Scientist: The target is UPF0102 protein HYS84_01800 from a Candidatus Saccharibacteria bacterium, possibly just one domain of it.

Target sequence: MATTTIGGKAEAVVARILERKGYKILAQNWKTKVCEIDVIANKDSVVYFVEVKYRQGAEQGSGLEHITPQKLNRIKFAVRVWCHANNWDGDCRILGAEVSGMSYEAIELVEID

Starting minibinder, 63 residues: QKFDELFKRAVKKFGADGLSPEKYEKIRKFFSNFFGDDEDFSEDEFKEVFRLYLKFDFKDFLQ

Predicted starting complex, target first:
């Protein structure tokens, strides 16, 4: 099952939290030959592209602070591909979701500029 | 280098070799940042990114 890994479980938890916050989930683990987006969600005429990271314990730095310029460029490219494939020309935003805790109970969402 | 050779070939293959020097360098920089210094990408992946790049509306990438 694709959701049995730590990363897959974290993605699933983030998707459920977003639904409870009024987002409509458009895709989870969206992949093409050259693109990968963990969660894609819509709320109030904005599509959000979510990068999910699981942080174990009190590690040095946060996982969200380690999104490299290269990773961000790849996410932005994937956003363009998705928007083209879905004829979306509206507002797009990138979210970082940091998940922690043994039961994936701690979630932090940060908009990435 | 692998990146430089693939980039030059892709420019010719997709008919982008008439670009101004400014646009050529802007596109080259995007691909360099996208793939980084690592050689862990395949030629097929490189070509697919290039093809998709040329199909996109450049507004979101060039701002």
């Amino acid at each position: 099952m694709a959701t049995t890994t730590i990363g897959g479980k974290a993605e699933a938890v983030v998707a459920r939290i977003l639904e409870r916050k009024g987002y409509k989930i458009l895709a989870q683990n969206w992949k093409t030959k050259v693109c990968e987006i963990d969660v894609i969600a819509n709320k109030d005429s904005v599509v959000y592209f979510v990068e999910v990271k699981y942080r174990q314990g009190a590690e040095q730095g946060s996982g969200l602070e380690h999104i490299t310029p290269q990773k961000l460029n790849r996410i932005k490219f994937a956003v363009r591909v998705w928007c083209h494939a879905n004829n979306w020309d509206g507002d797009c935003r990138i979210l970082g979701a940091e998940v922690s805790g043994m039961s994936y109970e701690a979630i932090e969402l940060v908009e990435i500029d | 280098q692998k990146f430089d050779e693939l980039f030059k070939r892709a420019v010719k293959k997709f008919g982008a070799d008439g670009l101004s020097p400014e646009k050529y360098e802007k596109i080259r920089k995007f691909f360099s940042n996208f793939f980084g210094d690592d050689e862990d990408f395949s030629e097929d992946e490189f070509k697919e990114v290039f093809r998709l790049y040329l199909k996109f509306d450049f507004k979101d990438f060039l701002q």

Where is the site?

Colleague: It spans the target's helical residues Gln70, Asn73, Arg74, Phe77, Arg80, Val81 and His84, plus loop residues Lys33 and Val34. The binder's second and third helices gather hydrophobic side chains around target Phe77. All structures are modelled, so every binding effect is a prediction rather than a measurement.

Scientist: The first step is N33Q+G36K+F58L. Binder Asn33 in helix 2 grazes target Gln70 and Asn73, while loop residues Gly36 and Phe58 graze Gln70 and Arg80, respectively. What is the expected outcome?

Colleague: Binding is likely much impaired, and the model cannot place the binder confidently. Those faint contacts don't explain the loss. The starting design remains the template, the best so far.

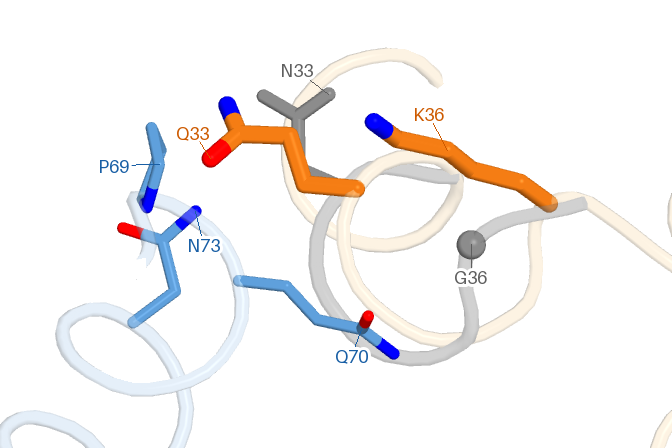
N33Q and G36K overlaid on the earlier pose near target Pro69, Gln70 and Asn73, with old side chains gray, new ones orange and target residues blue. Here and below, any dashes link polar atoms that lie close in one sampled model; the text goes by what most predictions agree on, which may be fewer bonds.

Scientist: In binder helix 3, Glu48 lies against target Lys33 and Val34, and Leu52 against Phe77. Tell me what E48D+L52R does to affinity.

Colleague: It sharply lowers predicted affinity, leaving no reliable pose. Arginine may bring charge into a hydrophobic patch, and aspartate shortens the reach toward the target loop. Either could be responsible.

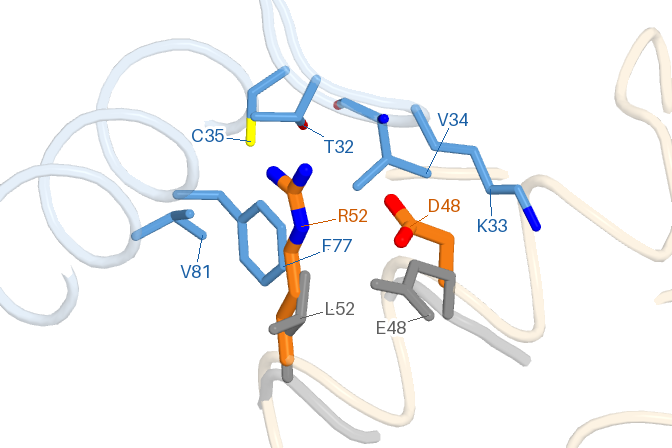
L52R and E48D overlaid on the earlier pose near target Lys33, Val34, Phe77 and Val81.

Scientist: Binder Val11 in helix 1 has no steady target contact, while Phe56 in helix 3 meets target Phe77, Arg80 and Val81. Is binding worse or better with V11I+F56L?

Colleague: Better, the model predicts, so this becomes the template. Leu56 meets target Arg80, Val81 and His84, and Ile11 stays off the interface. The smaller leucine may fit this stretch more easily, though neither substitution is tested alone.

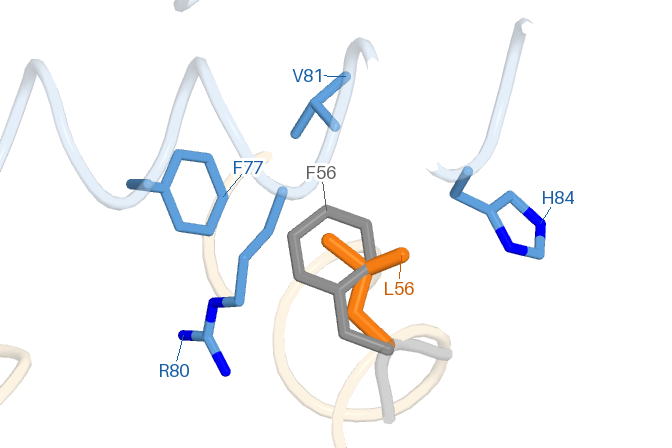
F56L beside target Phe77, Arg80, Val81 and His84.

Scientist: Binder Phe35 in helix 2 makes a backbone hydrogen bond with target Gln70, and Asp57 in helix 3 brushes Arg80. What is expected of F35Y+D57E?

Colleague: Likely comparable binding, so the template stays. Tyr35 keeps the backbone bond, and Glu57 forms a salt bridge with target Arg80. An exposed salt bridge may add little because water competes for both charges.

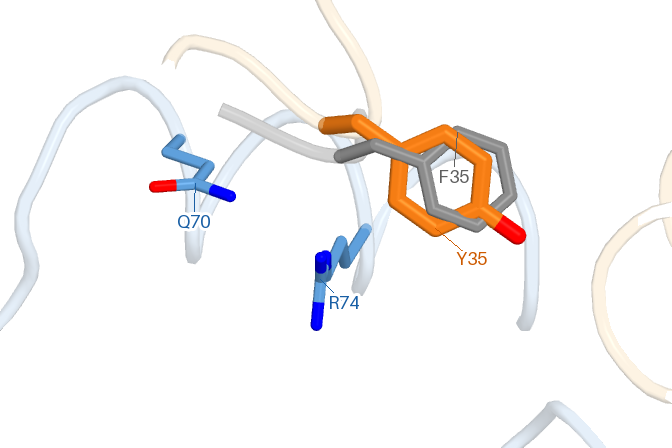
F35Y beside target Gln70 and Arg74.

Scientist: Binder Phe30 in helix 2 contacts target Asn73 and Phe77, with a backbone hydrogen bond to Asn73. Leu52 meets target Phe77, and Leu56 meets Arg80, Val81 and His84. What does F30W+L52F+L56V do to affinity?

Colleague: Predicted affinity falls steeply. Trp30 keeps both partners and Phe52 spreads to target Arg80, Val81 and His84, but Val56 loses Val81. Binder Glu45 also loses target Val34, and Glu48 loses Lys33, so the bulkier rings may shift the binder off that loop.

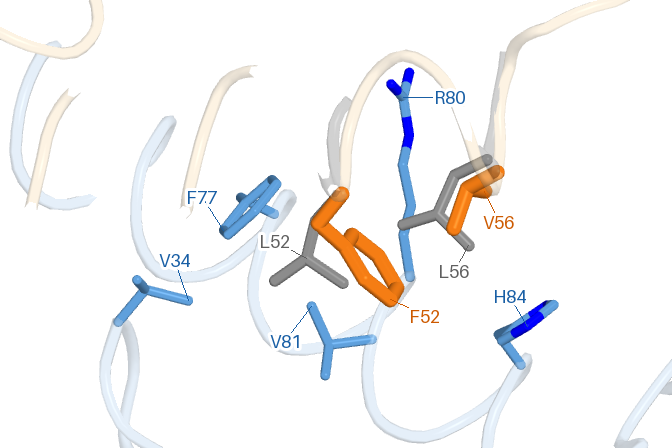
L52F and L56V beside target Val34, Phe77, Arg80, Val81 and His84.

Scientist: F30D+G36N replaces binder Phe30, on target Asn73 and Phe77, and Gly36, just reaching Gln70. Does binding get worse or better?

Colleague: Worse, by prediction. Asp30 has no steady contact, Asn36 only brushes target Gln70 and Arg74, and binder Phe35 loses its backbone bond. A small charged group is probably a poor replacement for a ring against target Phe77.

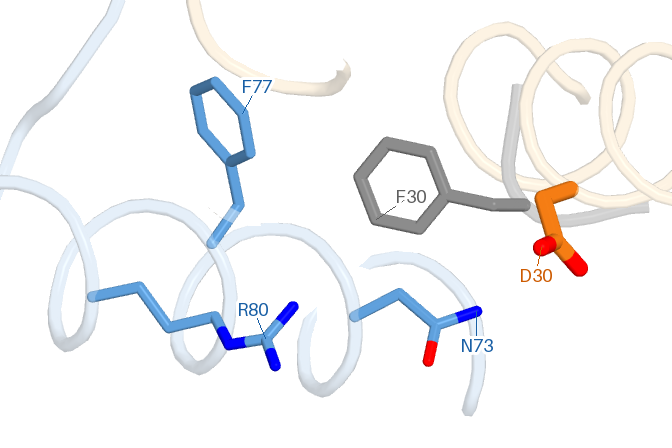
F30D beside target Asn73, Phe77 and Arg80.

Scientist: Along binder helix 3, Glu45 touches target Val34, Glu48 touches Lys33 and Val34, and Lys55 touches His84. Give the expected outcome of E45A+E48N+K55D.

Colleague: Binding is likely far weaker than the template's, with no dependable pose. All three side chains get shorter, which may remove support on both sides of the hydrophobic patch.

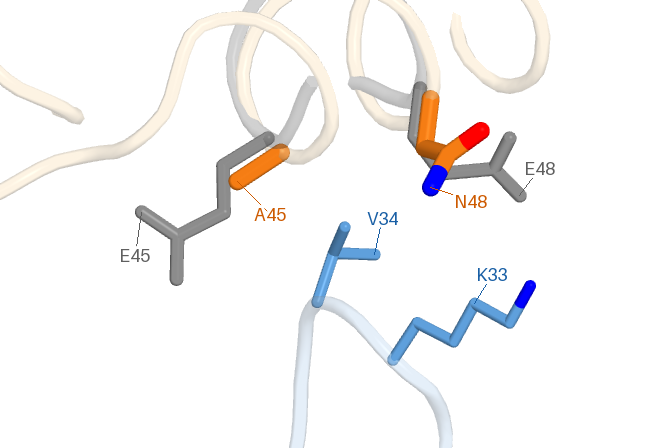
E48N and E45A beside target Lys33 and Val34.

Scientist: Binder Phe30 contacts target Asn73 and Phe77, Leu52 contacts Phe77, and Lys55 contacts His84. Tell me how F30K+L52I+K55Y affects affinity.

Colleague: It greatly lowers computed affinity. Ile52 touches target Phe77 and Val81, and Tyr55 keeps His84, but Lys30 finds no steady partner. Losing the Phe30 ring is a plausible cause, though not an isolated one.

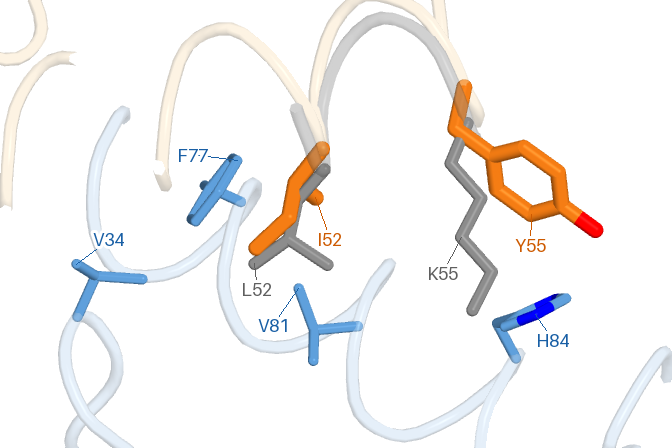
L52I and K55Y beside target Val34, Phe77, Val81 and His84.

Scientist: E45W+E48R changes the binder glutamates resting on target Val34, of which Glu48 also meets Lys33. Is binding worse or better?

Colleague: Worse, in the model. Trp45 hydrogen-bonds to the backbone of target Val34 and lies against Val34 and Arg74. Arg48 keeps both neighbours but puts a positive charge near target Lys33, and that repulsion may outweigh the added contacts.

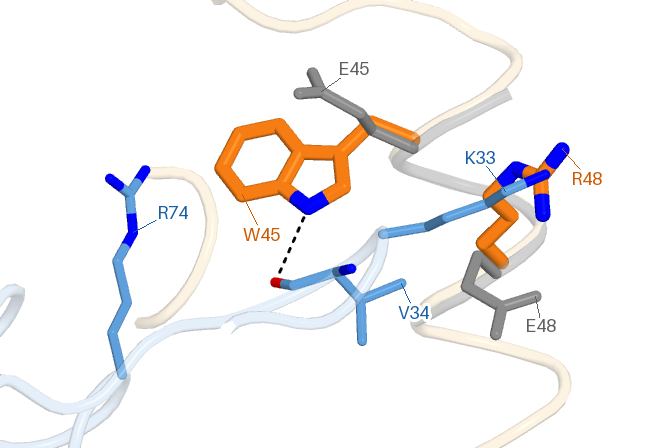
E45W and E48R beside target Lys33, Val34 and Arg74.

Scientist: Binder Asn33 skims target Gln70 and Asn73. In helix 3, Val49 sits against target Val34 and Phe77, and Leu52 against Phe77. What is expected of N33K+V49F+L52Q?

Colleague: Likely a severe impairment, with no confident placement. Phenylalanine may crowd the space valine fills, while glutamine makes a hydrophobic contact polar.

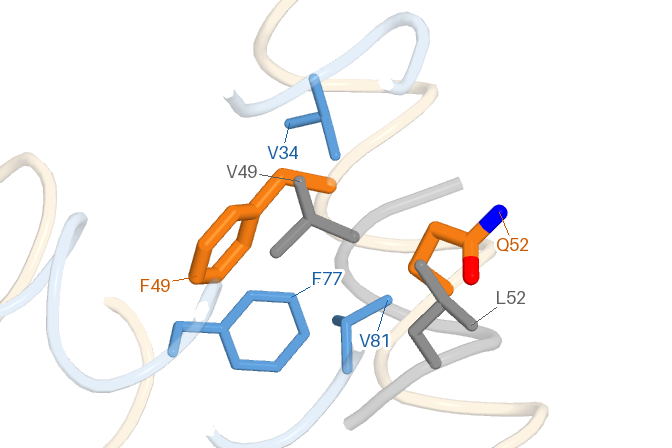
V49F and L52Q beside target Val34, Phe77 and Val81.

Scientist: Binder loop residues Phe41 and Phe61 have no steady target contact, while Lys55 rests on target His84. What does F41Y+K55L+F61L do to affinity?

Colleague: It raises predicted affinity, and all three substitutions enter the template. Leu55 keeps the His84 contact, while Tyr41 and Leu61 stay off the interface. An uncharged, helix-friendly leucine may suit the histidine ring, but the loop changes could also contribute through the fold.

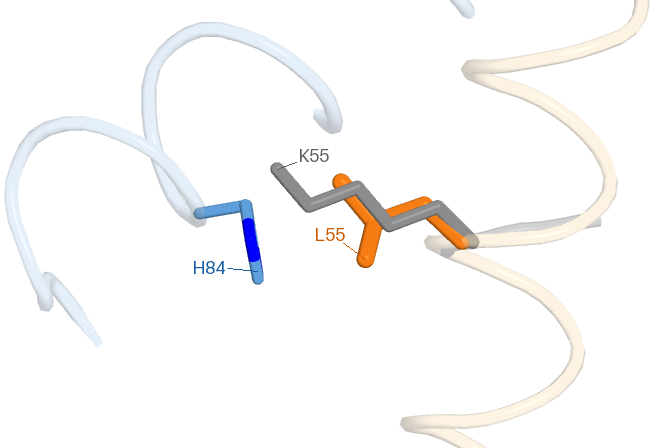
K55L beside target His84.

Scientist: In the loop after binder helix 3, Lys59 touches target His84 and Asp60 forms a salt bridge with Arg80. Is binding worse or better with K59P+D60E?

Colleague: Better, as modelled, making this the template. Neither new residue holds a steady target contact, but binder Tyr53 in helix 3 now reaches target Phe77. Proline may restrain the loop and help seat the helix, though this step doesn't separate the two substitutions.

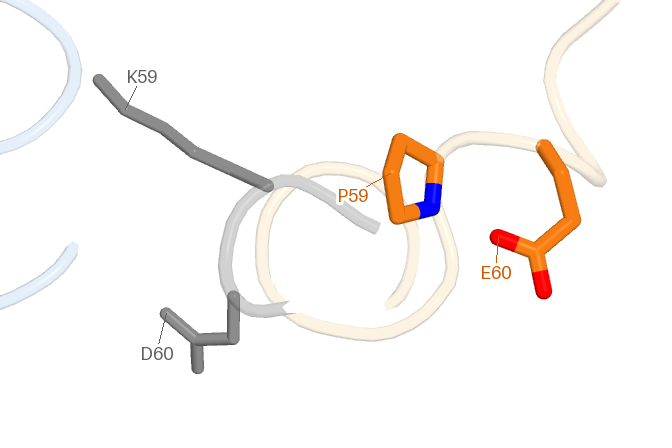
K59P and D60E, with the old binder overlaid on the new pose and no target residue close enough to draw.

Scientist: Binder Pro21 in helix 2 lacks steady target contact, while Phe30 and Tyr53 both meet target Phe77. Give the expected outcome of P21D+F30G+Y53V.

Colleague: Binding is likely much impaired. Asp21 stays off the interface and Val53 retains Phe77, but Gly30 and binder Val49 lose it. Removing two rings probably hollows out the pocket around Phe77, and glycine may loosen the helix.

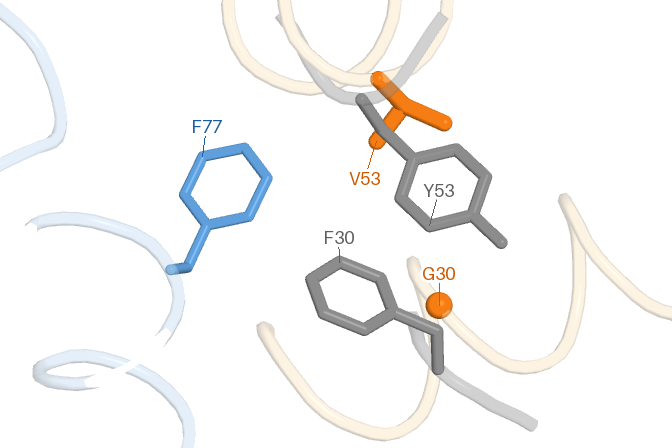
Y53V and F30G beside target Phe77.

Scientist: Binder Asn33 lightly touches target Gln70 and Asn73, and Glu48 lies against target Lys33 and Val34. Tell me what N33S+E48Y does to affinity.

Colleague: Predicted affinity drops heavily. Ser33 gains a hydrogen bond to target Asn73 and Tyr48 keeps both neighbours, so contacts alone don't explain it. Losing the negative charge near target Lys33 may matter.

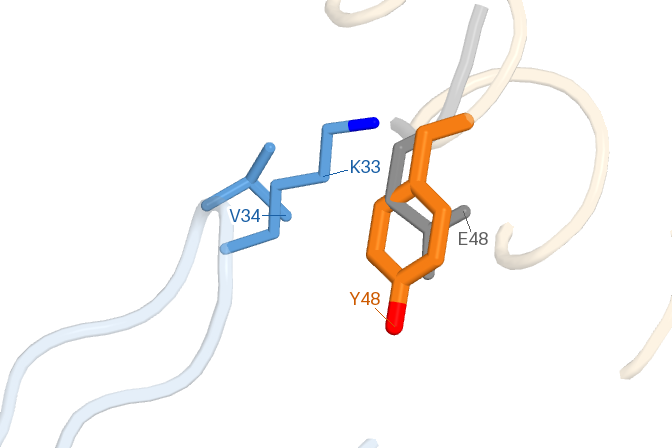
E48Y beside target Lys33 and Val34.

Scientist: I27A+F30G+Y53V changes binder Ile27, off the interface in helix 2, along with those two rings on target Phe77. Worse or better?

Colleague: Far worse, the model suggests. Ala27 has no steady contact, Val53 retains Phe77, and binder Gly30 and Val49 again lose it. The repetition points toward the shared pair of substitutions without distinguishing between them.

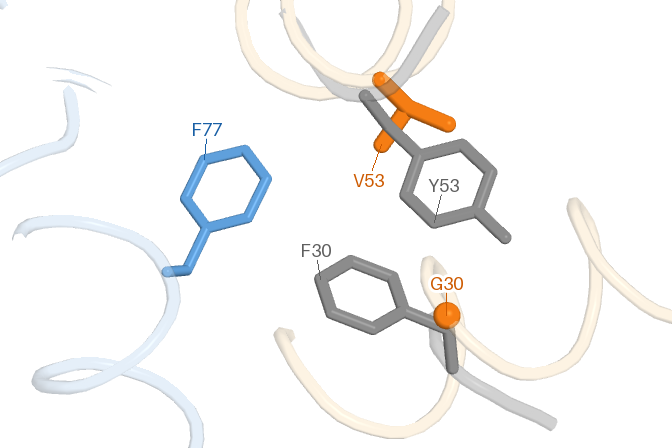
Y53V and F30G with target Phe77.

Scientist: In helix 2, binder Phe34 makes backbone hydrogen bonds with target Gln70 and Arg74 and presses against Arg74 and Phe77. Binder Phe35 also has a backbone bond with Gln70. What is expected of F34P+F35M?

Colleague: Likely a large loss against the template. Neither new residue keeps a steady contact. Proline removes the aromatic ring and may distort the backbone that makes those bonds.

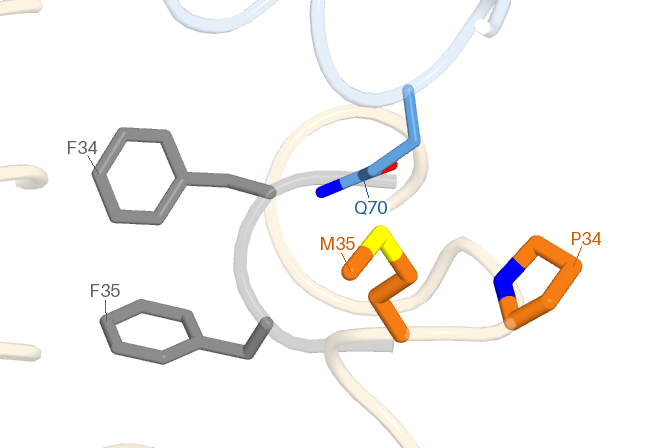
F34P and F35M near target Gln70, with the old binder overlaid on the new pose.

Scientist: Binder Phe34 engages target Gln70, Arg74 and Phe77, and Leu55 rests on His84. What does F34W+L55Q do to affinity?

Colleague: It strongly lowers predicted affinity. Trp34 and Gln55 keep the same contacts, which leaves the cause unclear. The larger ring may fit less well, or polar glutamine may suit His84 less than leucine does.

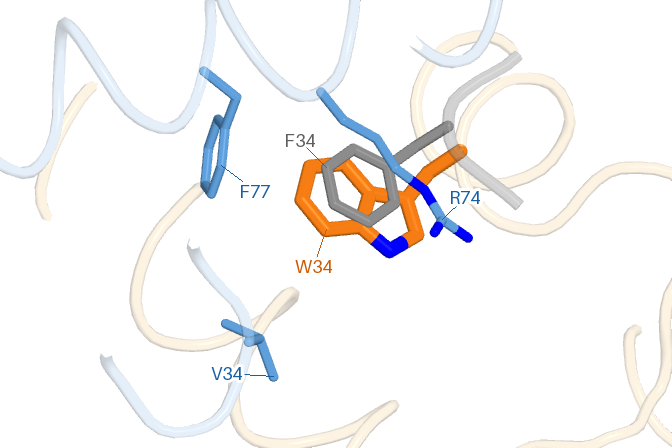
F34W beside target Val34, Arg74 and Phe77.

Scientist: Which design is best overall?

Colleague: The template carrying V11I+F41Y+K55L+F56L+K59P+D60E+F61L. It is predicted to bind far better than the start, with a confidently modelled interface.

Final sequence: QKFDELFKRAIKKFGADGLSPEKYEKIRKFFSNFFGDDEDYSEDEFKEVFRLYLLLDFPELLQ

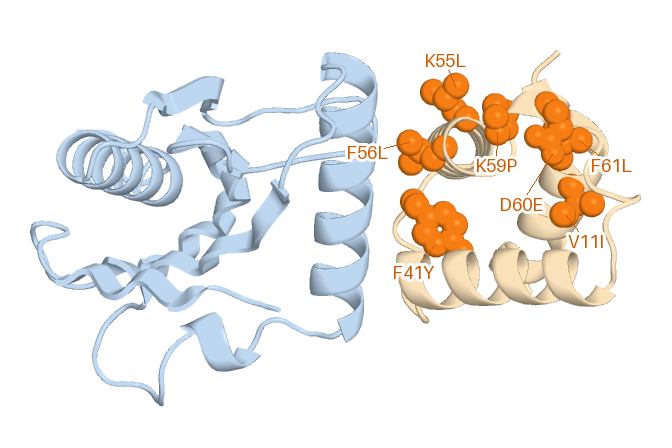
The final complex, with the target pale blue, the binder pale orange and side chains that differ from the start as orange spheres.

Scientist: What does this target want from a binder?

Colleague: The predictions favor a hydrophobic pocket around target Phe77, built from binder rings Phe30, Phe34 and Tyr53 and aliphatic Val49, Leu52 and Leu56. Leucines at binder positions 55 and 56 extend that surface to target His84.

At the edges, they favor keeping the backbone bonds from binder Phe34 and Phe35 to target Gln70, and from Phe34 to Arg74. Binder Glu45 and Glu48 cover target Val34, with Glu48 beside Lys33, and binder Asp57 pairs with target Arg80.

Because substitutions come in groups, rules for single positions are inferences. Still, the predictions argue against removing or enlarging the rings at binder positions 30 and 34, adding bulk or polarity at 49 and 52, and replacing Glu48, even with the shorter aspartate. They favor a snug fit around target Phe77 over simply adding contacts.